Side-chain changes in a nanobody against a Sel1 repeat protein

The target is a Sel1 repeat family protein from the PVC group of bacteria, possibly a single domain of it. The modelled binding site runs across several helices and adjoining loops, mixing acidic, aromatic and other side chains. The binder is a nanobody of 115 residues.

Target sequence: MGARESELTKLRKRAEAGDASTQYQLGCMYYEGQGVERDYAEALKWYRLAAAQGHNSGLCDVGYCYRNGHGVEQDYAKAIPYYQQAADQGCPTGAFWLAYAYEYGQGVKKDIKKAKHWYQIARSRGDDDAAAALQRLGDE

Starting binder sequence: QLQLVESGGGLVQAGGSMRLSCAASRNFRILWMGWHRQAPGKQRELVAKILQGFTNYADSVKGRFTISRDNTKNTVYLQMNSLKVEDTAVYYCAASIRLGSSTFWGQGTQVTVSS

Here is the predicted structure of the unmutated complex.
């Protein structure tokens, strides 16, 4: 009980001091309601701080929040730049969501060739959901 | 593709202890890892989950079980103390690689607690 409160307090202080990994970690806690009451707006606040520092998972999760309207009004198009930046930095998750967006026309024009391209990149970077997507789409 | 490999199950006396391990087959980011269990004739239930260093436990195991994770090895551990016959189940490792990902499951390991 007391050890948990002390741990959360340490985490908040590091996040407030600008540590991107800790900002991301705190965002995940609020998003899932783990160790704190779930709060998507608070999660997005911390994800944005991490994303502003180029943190790959932070970028992806800001995009995910826009995609699903979590802590912000839903907007597929606004998610795309976040996924694109993460993908450009080598993040498999960014490449996966960018591919997904092309597969289903979410925030971009539907384009199965581009979807396969980005899924192939995500798979090569270790995203197992991308491998499954390529199998479903008939990988050529 | 992500594979989860459990180890450490077996037979143990009531009141005893056991430690389960689960290693992810690939060295890439895992959002959360955890353990579920399925006793004979029951539904699979969450036992413990660790997300970014924070833990969550089923009420039935609080104070007896401890989950921990070694991020450098993509391995999660479940230390089970003060075991009860009711803890007898197949224990499954579970993981998710990102928001919106499928849940990945291990093949399970049997834990049997005898009185």
């Amino acid at each position: 009980m007391g050890a948990r409160e002390s741990e959360l307090t340490k985490l908040r202080k590091r996040a407030e001091a600008g540590d991107a990994s800790t900002q991301y970690q705190l965002g995940c806690m609020y998003y899932e309601g783990q160790g704190v009451e779930r709060d998507y707006a608070e999660a997005l606040k911390w994800y944005r701080l991490a994303a502003a520092q180029g943190h790959n998972s932070g970028l992806c999760d800001v995009g995910y929040c826009y995609r699903n309207g979590h802590g912000v009004e839903q907007d597929y198009a606004k998610a795309i730049p976040y996924y694109q930046q993460a993908a450009d930095q080598g993040c498999p998750t960014g490449a996966f969501w960018l591919a997904y967006a092309y597969e289903y026309g979410q925030g971009v024009k539907k384009d199965i060739k581009k979807a396969k391209h980005w899924y192939q990149i995500a798979r090569s970077r270790g995203d197992d959901d991308a491998a499954a997507a390529l199998q479903r789409l008939g990988d050529e | 593709q992500l594979q989860l490999v459990e180890s450490g199950g077996g037979l143990v006396q009531a009141g005893g202890s056991m430690r389960l391990s689960c290693a992810a087959s690939r060295n890439f980011r895992i959002l959360w890892m955890g353990w579920h269990r399925q006793a004979p004739g029951k539904q699979r239930e969450l036992v413990a989950k660790i997300l970014q260093g924070f833990t969550n436990y089923a009420d039935s195991v609080k104070g007896r079980f401890t989950i921990s994770r070694d991020n450098t090895k993509n391995t999660v551990y479940l230390q089970m103390n003060s075991l009860k016959v009711e803890d007898t189940a197949v224990y499954y490792c579970a993981a998710s690689i990102r928001l919106g990902s499928s849940t990945f499951w291990g093949q399970g390991t049997q834990v049997t607690v005898s009185s």

All structures here are generated by a model, and the effects on binding are predicted from them rather than measured. Numbering is sequential along each chain and follows no antibody scheme. Each candidate is compared with the working design, the best binder up to that point.

1. Problem: The binder's framework residue Phe104 rests against target Asp128. True or false: with Phe104Tyr, the binder is predicted to bind less well than the working design. Solution: False; it is predicted to bind about as well, and Phe104 stays. Tyrosine trades the Asp128 contact for a hydrogen bond to target Asp129, apparently an even exchange.

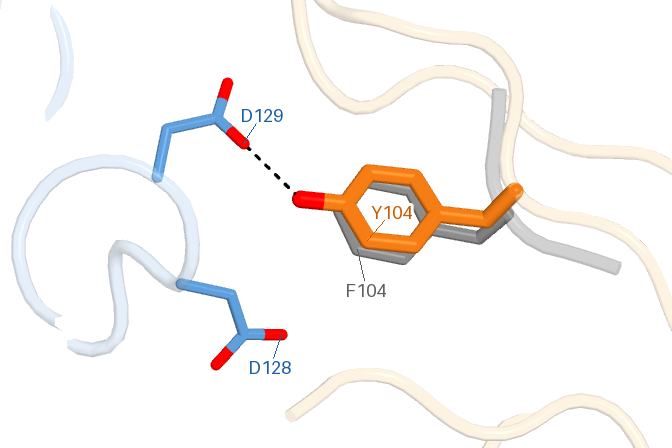
Phe104Tyr beside target Asp128 and Asp129, with the old side chain gray, the new one orange and target residues blue. Only one of the repeated predictions is pictured each time, with dashes for its possible hydrogen bonds; the discussion ignores those that don't recur across predictions.

2. Problem: In the binder's CDR3, Arg98 lies against target Thr93, Phe96 and Trp97 and forms salt bridges with Asp127 and Asp129. Assume Arg98Ser is introduced. Is binding predicted to drop? Solution: Yes, steeply, so Arg98 stays. The model cannot place the serine reliably. A short, neutral side chain presumably supplies neither the packing nor the charge pairing.

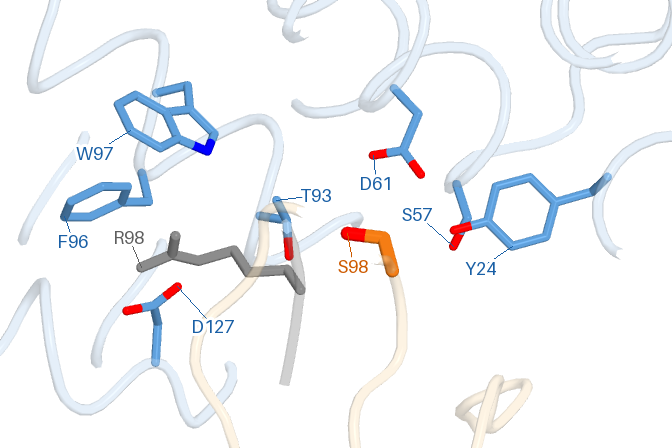
Arg98Ser with target residues including Thr93, Phe96, Trp97 and Asp127.

3. Problem: Leu51, in the binder's CDR2, touches target Cys28 and Glu32. What happens to predicted binding in the Leu51Val candidate? Solution: It likely stays put, and Leu51 is retained. Valine touches target Glu32 and Gln34, suggesting that a smaller nonpolar side chain can find comparable packing here.

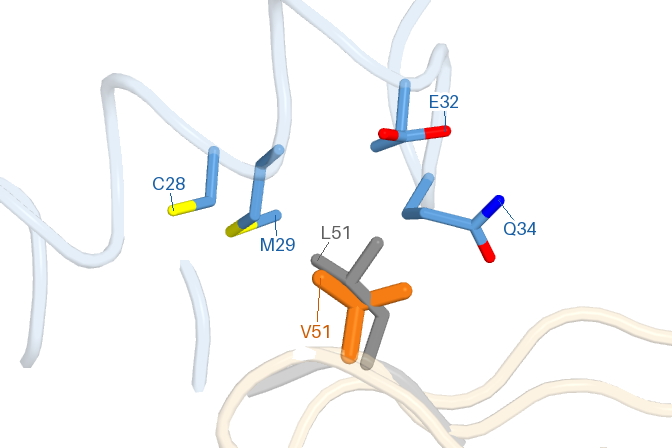
Leu51Val with target Cys28, Met29, Glu32 and Gln34.

4. Problem: The binder's CDR3 residue Leu99 nestles against target Tyr31, Asp61 and Tyr64. Imagine a candidate that differs from the working design only by Leu99Ala. How does its affinity compare? Solution: Predicted affinity is far lower, so Leu99 stays. The alanine's placement is uncertain, but a methyl group is probably too small to fill the space beside the target's tyrosines.

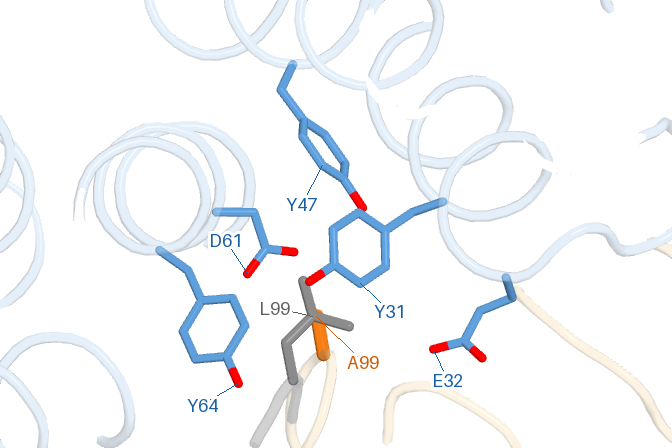
Leu99Ala with target residues including Tyr31, Asp61 and Tyr64.

5. Problem: Binder Gln52, in CDR2, contacts target Gln25 through packing and a backbone hydrogen bond. In what direction, if any, does Gln52Glu move binding? Solution: Downward in the prediction, so Gln52 stays. No dependable arrangement emerges for the glutamate. It is close to glutamine in shape, so the cost may come from replacing a neutral amide with a negative charge at a site already rich in acids.

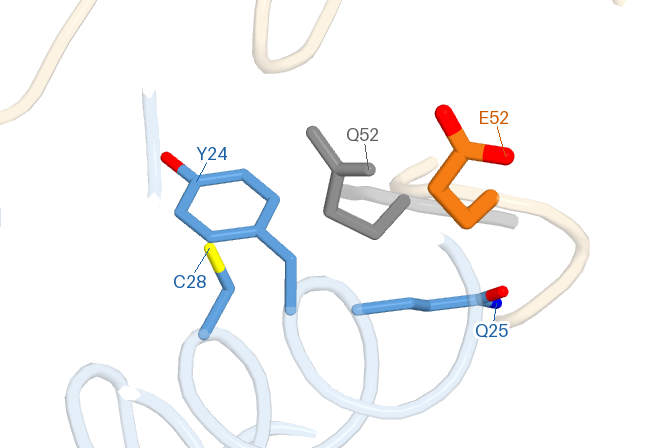
Gln52Glu with target Tyr24, Gln25 and Cys28.

6. Problem: Leu31, in the binder's CDR1, only grazes target Tyr24 and Cys28. Does the Leu31Arg candidate lose affinity? Solution: No, it is predicted to gain affinity, and it becomes the working design. Arg31 forms a salt bridge with target Glu32. Its length and positive charge probably let it engage an acid that leucine leaves unused.

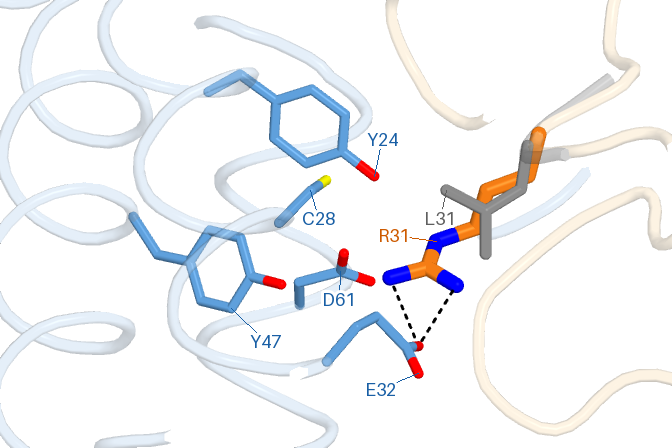
Leu31Arg with target Tyr24, Cys28, Glu32, Tyr47 and Asp61.

7. Problem: The binder's CDR2 residue Phe54 sits against target Glu7, Leu11 and Met29, with a backbone hydrogen bond to Gln34. True or false: with Phe54His, predicted binding falls below that of the working design. Solution: False; it is about the same, and the change is not kept. Histidine retains the Met29 contact and the backbone bond, and adds packing and a further hydrogen bond with target Gln34, which binder Leu51 now touches too. These gains may offset the loss of target Glu7 and Leu11.

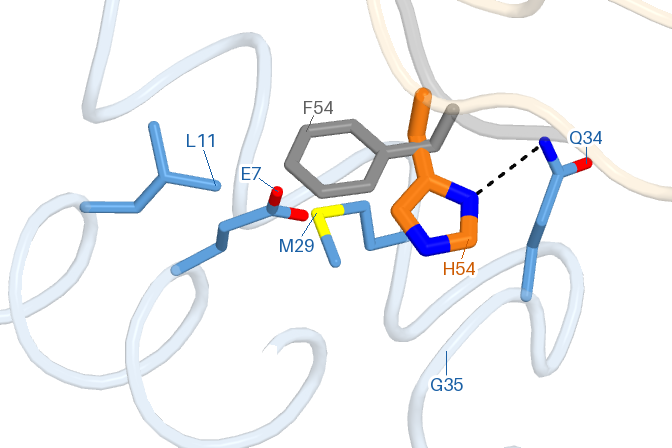
Phe54His with target Glu7, Leu11, Met29, Gln34 and Gly35.

8. Problem: Binder Arg98 now lies against target Thr93, Phe96 and Asp129, pairing its charge with Asp127 and Asp129. Assume Arg98Tyr is introduced. Is binding predicted to drop? Solution: Yes, by a wide margin, so Arg98 stays. Tyrosine touches target Thr93 and Trp97 and hydrogen-bonds to Asp129, but the salt bridges vanish. Binder Ile97 loses its contact with target Asp127, and binder Ser102 its backbone bond to Asp129, although binder Arg31 and Leu51 gain contacts. Together with the serine result, this suggests that bulk cannot replace positive charge here.

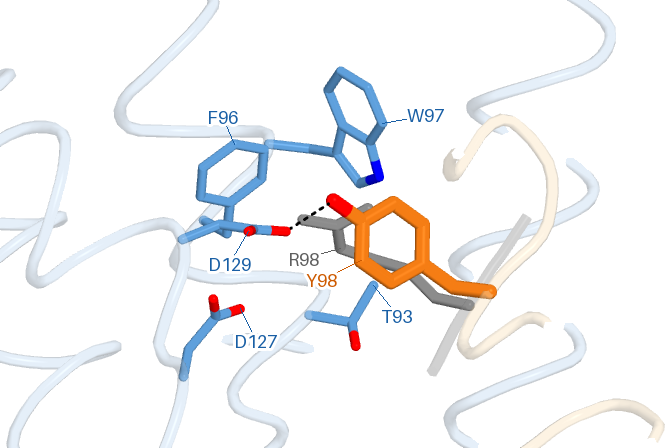
Arg98Tyr with target Thr93, Phe96, Trp97, Asp127 and Asp129.

9. Problem: Phe28, in the binder's CDR1, makes only glancing contact with target Arg125. What happens to predicted binding in the Phe28Glu candidate? Solution: It likely holds level, and Phe28 remains. Despite the nearby positive charge, glutamate finds no lasting partner, while binder Arg29 gains a hydrogen bond to the backbone of target Arg125. The ring seems to contribute little in this design.

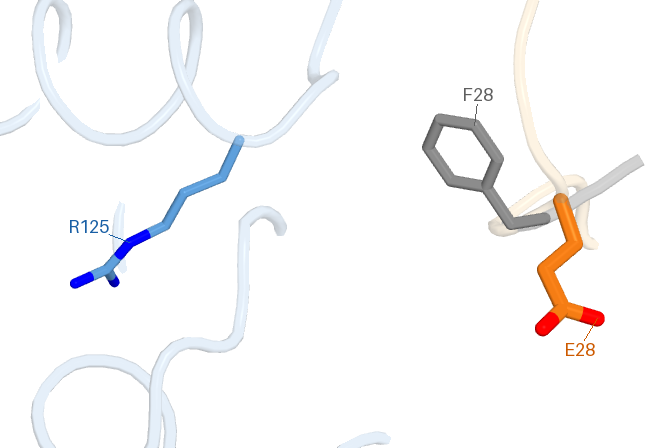
Phe28Glu with target Arg125.

10. Problem: Binder Phe54 still meets target Glu7, Leu11 and Met29, with its backbone bond to Gln34. Imagine a candidate that differs only by Phe54Trp. How does its affinity compare? Solution: Predicted affinity is higher, and this becomes the working design. Tryptophan keeps the packing partners and spreads onto target Arg4, Leu8, Gln34 and Gly35, while binder Thr55 gains a hydrogen bond to Arg4. The larger ring probably buries enough surface to outweigh what is lost: the backbone bond to Gln34, binder Ile97's contact with target Asp127, and binder Ser102's bonds to target Asp129.

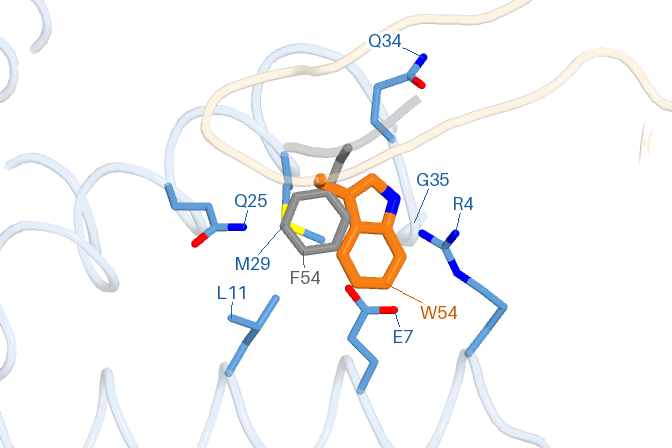
Phe54Trp with target residues including Arg4, Glu7, Leu11, Met29 and Gln34.

11. Problem: Binder Leu51 now fits against target Cys28, Glu32 and Gln34. In what direction, if any, does Leu51Arg move binding? Solution: Sharply downward in the prediction, so Leu51 stays. Arginine touches target Cys28 and forms a salt bridge with Glu32, and binder Arg29 reaches target Pro92. However, binder Gln52 loses its hold on target Tyr24 and Gln25. The long, charged side chain probably dislodges its neighbour, costing more than the salt bridge returns.

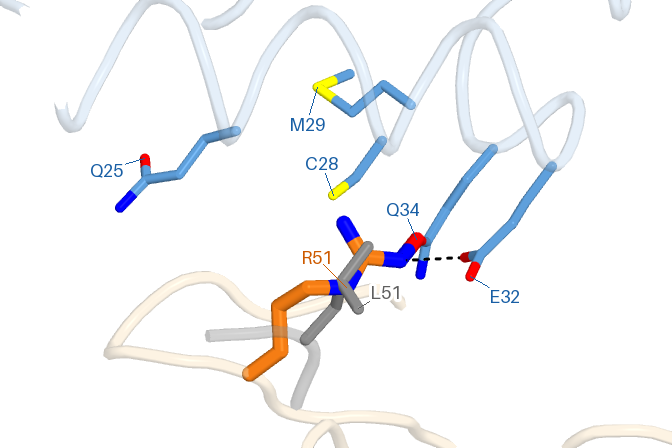
Leu51Arg, with the old binder laid onto the new pose, near target Gln25, Cys28, Met29, Glu32 and Gln34.

12. Problem: Binder Phe28 now just brushes target Gly126. Does the Phe28Tyr candidate lose affinity? Solution: No, predicted affinity is roughly preserved, and the working design is unchanged. Tyrosine leans on target Gly126 and hydrogen-bonds to its backbone. Such a bond may gain little if it merely replaces one to water.

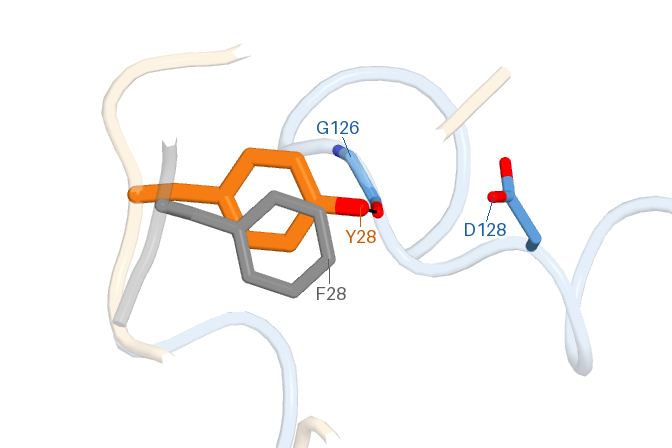
Phe28Tyr with target Gly126 and Asp128.

13. Problem: Asn56, in the binder's CDR2, touches target Gln34. True or false: with Asn56Arg, the binder is expected to bind less well than the working design. Solution: True, and the predicted loss is large, so Asn56 stays. Arginine still touches Gln34, and binder Ser102 regains a hydrogen bond to target Asp129. The contacts do not explain this result.

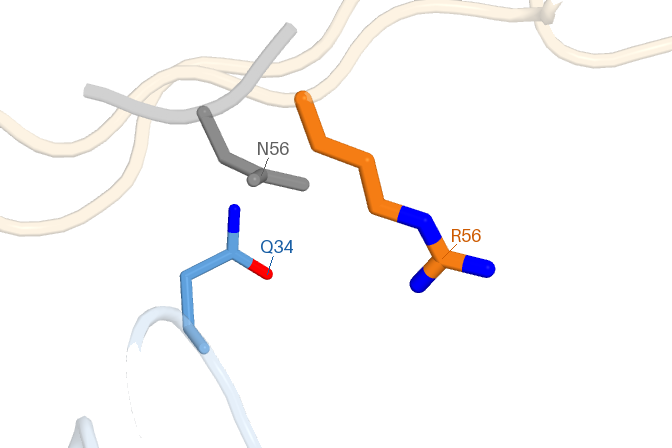
Asn56Arg with target Gln34.

14. Problem: With Arg31 and Trp54 in the binder, its Leu99 still sits against target Tyr31, Asp61 and Tyr64. Assume Leu99Ala is introduced in this setting. Is binding predicted to drop? Solution: Yes, heavily again, and Leu99 stays. Alanine reaches only target Tyr64. Binder Arg31 gains a salt bridge with target Asp61, but this apparently cannot make up for leucine's lost packing.

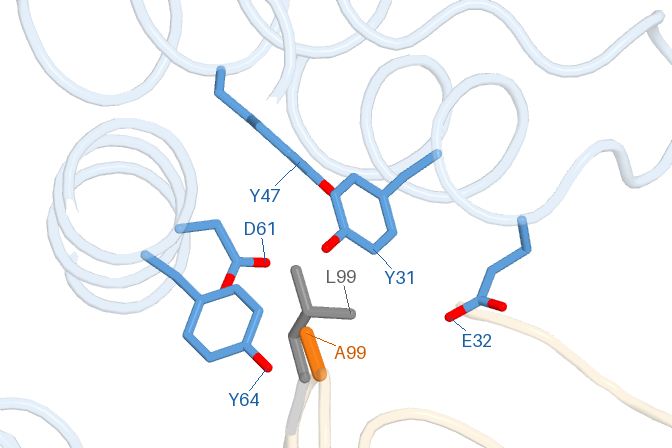
Leu99Ala with target Tyr31, Glu32, Tyr47, Asp61 and Tyr64.

15. Problem: Binder Gln52 now lies along target Tyr24, Gln25 and Cys28, with a backbone hydrogen bond to Gln25. What happens to predicted binding in the Gln52Thr candidate? Solution: It likely goes down, so Gln52 stays. Threonine keeps the same partners, leaving the cause unclear. Since glutamate also fares worse, glutamine's combination of length and a neutral amide may matter.

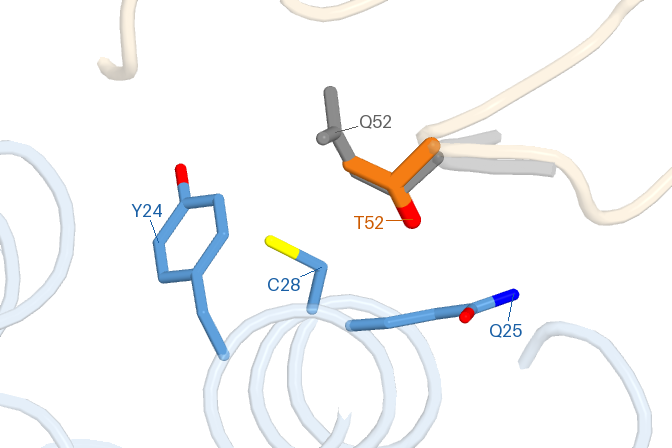
Gln52Thr with target Tyr24, Gln25 and Cys28.

16. Problem: Arg26, in the binder's CDR1, hydrogen-bonds to the backbone of target Gly126 and forms a salt bridge with Asp128. Imagine a candidate that differs only by Arg26Tyr. How does its affinity compare? Solution: Computed affinity is higher, and this becomes the working design. Tyrosine merely skims target Pro92, Arg125 and Gly126, and binder Thr55 loses a hydrogen bond to target Arg4. However, binder Phe28 settles against target Arg125, and binder Arg29 against target Tyr24 and His55. The benefit may be indirect, through a better-seated CDR1.

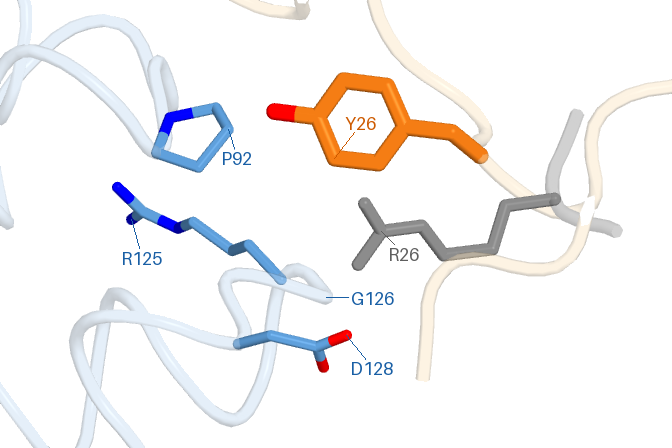
Arg26Tyr with target Pro92, Arg125, Gly126 and Asp128.

17. Problem: Binder Arg31 now hydrogen-bonds to target Tyr24 and Tyr47, touches Cys28, and forms salt bridges with Glu32 and Asp61. In what direction, if any, does Arg31Val move binding? Solution: Far downward in the prediction, so Arg31 stays. Valine only rests against target Glu32, and the binder shifts. Its Gln1 and Leu2 leave target Asp128, its Arg29 moves from target Tyr24 to Thr93 and Asp127, and its Phe28 meets target Gly126. Arginine's polar network probably helps anchor the whole arrangement.

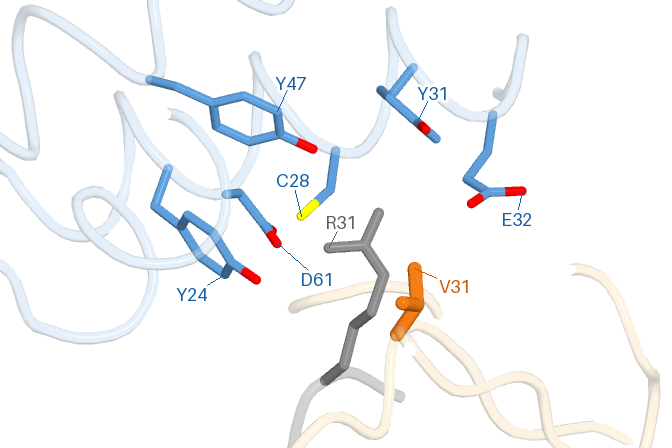
Arg31Val with target residues including Tyr24, Cys28, Glu32, Tyr47 and Asp61.

The best design overall carries Arg26Tyr/Leu31Arg/Phe54Trp. It is predicted to bind far better than the starting binder, and its interface is modelled with confidence.

Final binder sequence: QLQLVESGGGLVQAGGSMRLSCAASYNFRIRWMGWHRQAPGKQRELVAKILQGWTNYADSVKGRFTISRDNTKNTVYLQMNSLKVEDTAVYYCAASIRLGSSTFWGQGTQVTVSS

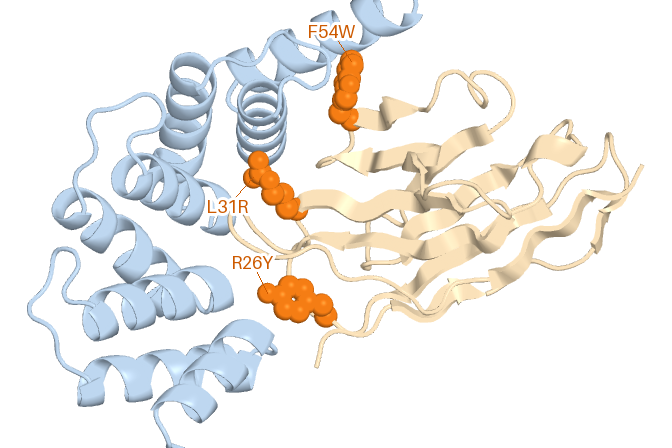
The whole final complex, with the target pale blue, the binder pale orange and the side chains that differ from the start as orange spheres.

Against this target, the predictions favor long, positive side chains at two binder positions: Arg31 facing target Glu32 and Asp61, and Arg98 facing target Asp127 and Asp129. They also favor leucine's nonpolar bulk at binder position 99, against target Tyr31 and Tyr64, and a broad tryptophan ring at 54, over target Leu8, Leu11 and Met29. In support, they prefer a modest nonpolar residue at binder position 51, glutamine at 52, asparagine at 56 and tyrosine at 26. Binder positions 28 and 104 tolerate the changes tried.

The predictions disfavor shrinking binder Leu99, removing the charge of Arg31 or Arg98, replacing Gln52 with glutamate or threonine, and placing arginine at 51 or 56. An added salt bridge or hydrogen bond does not by itself raise predicted affinity, so each is best judged alongside what happens to the neighbouring contacts.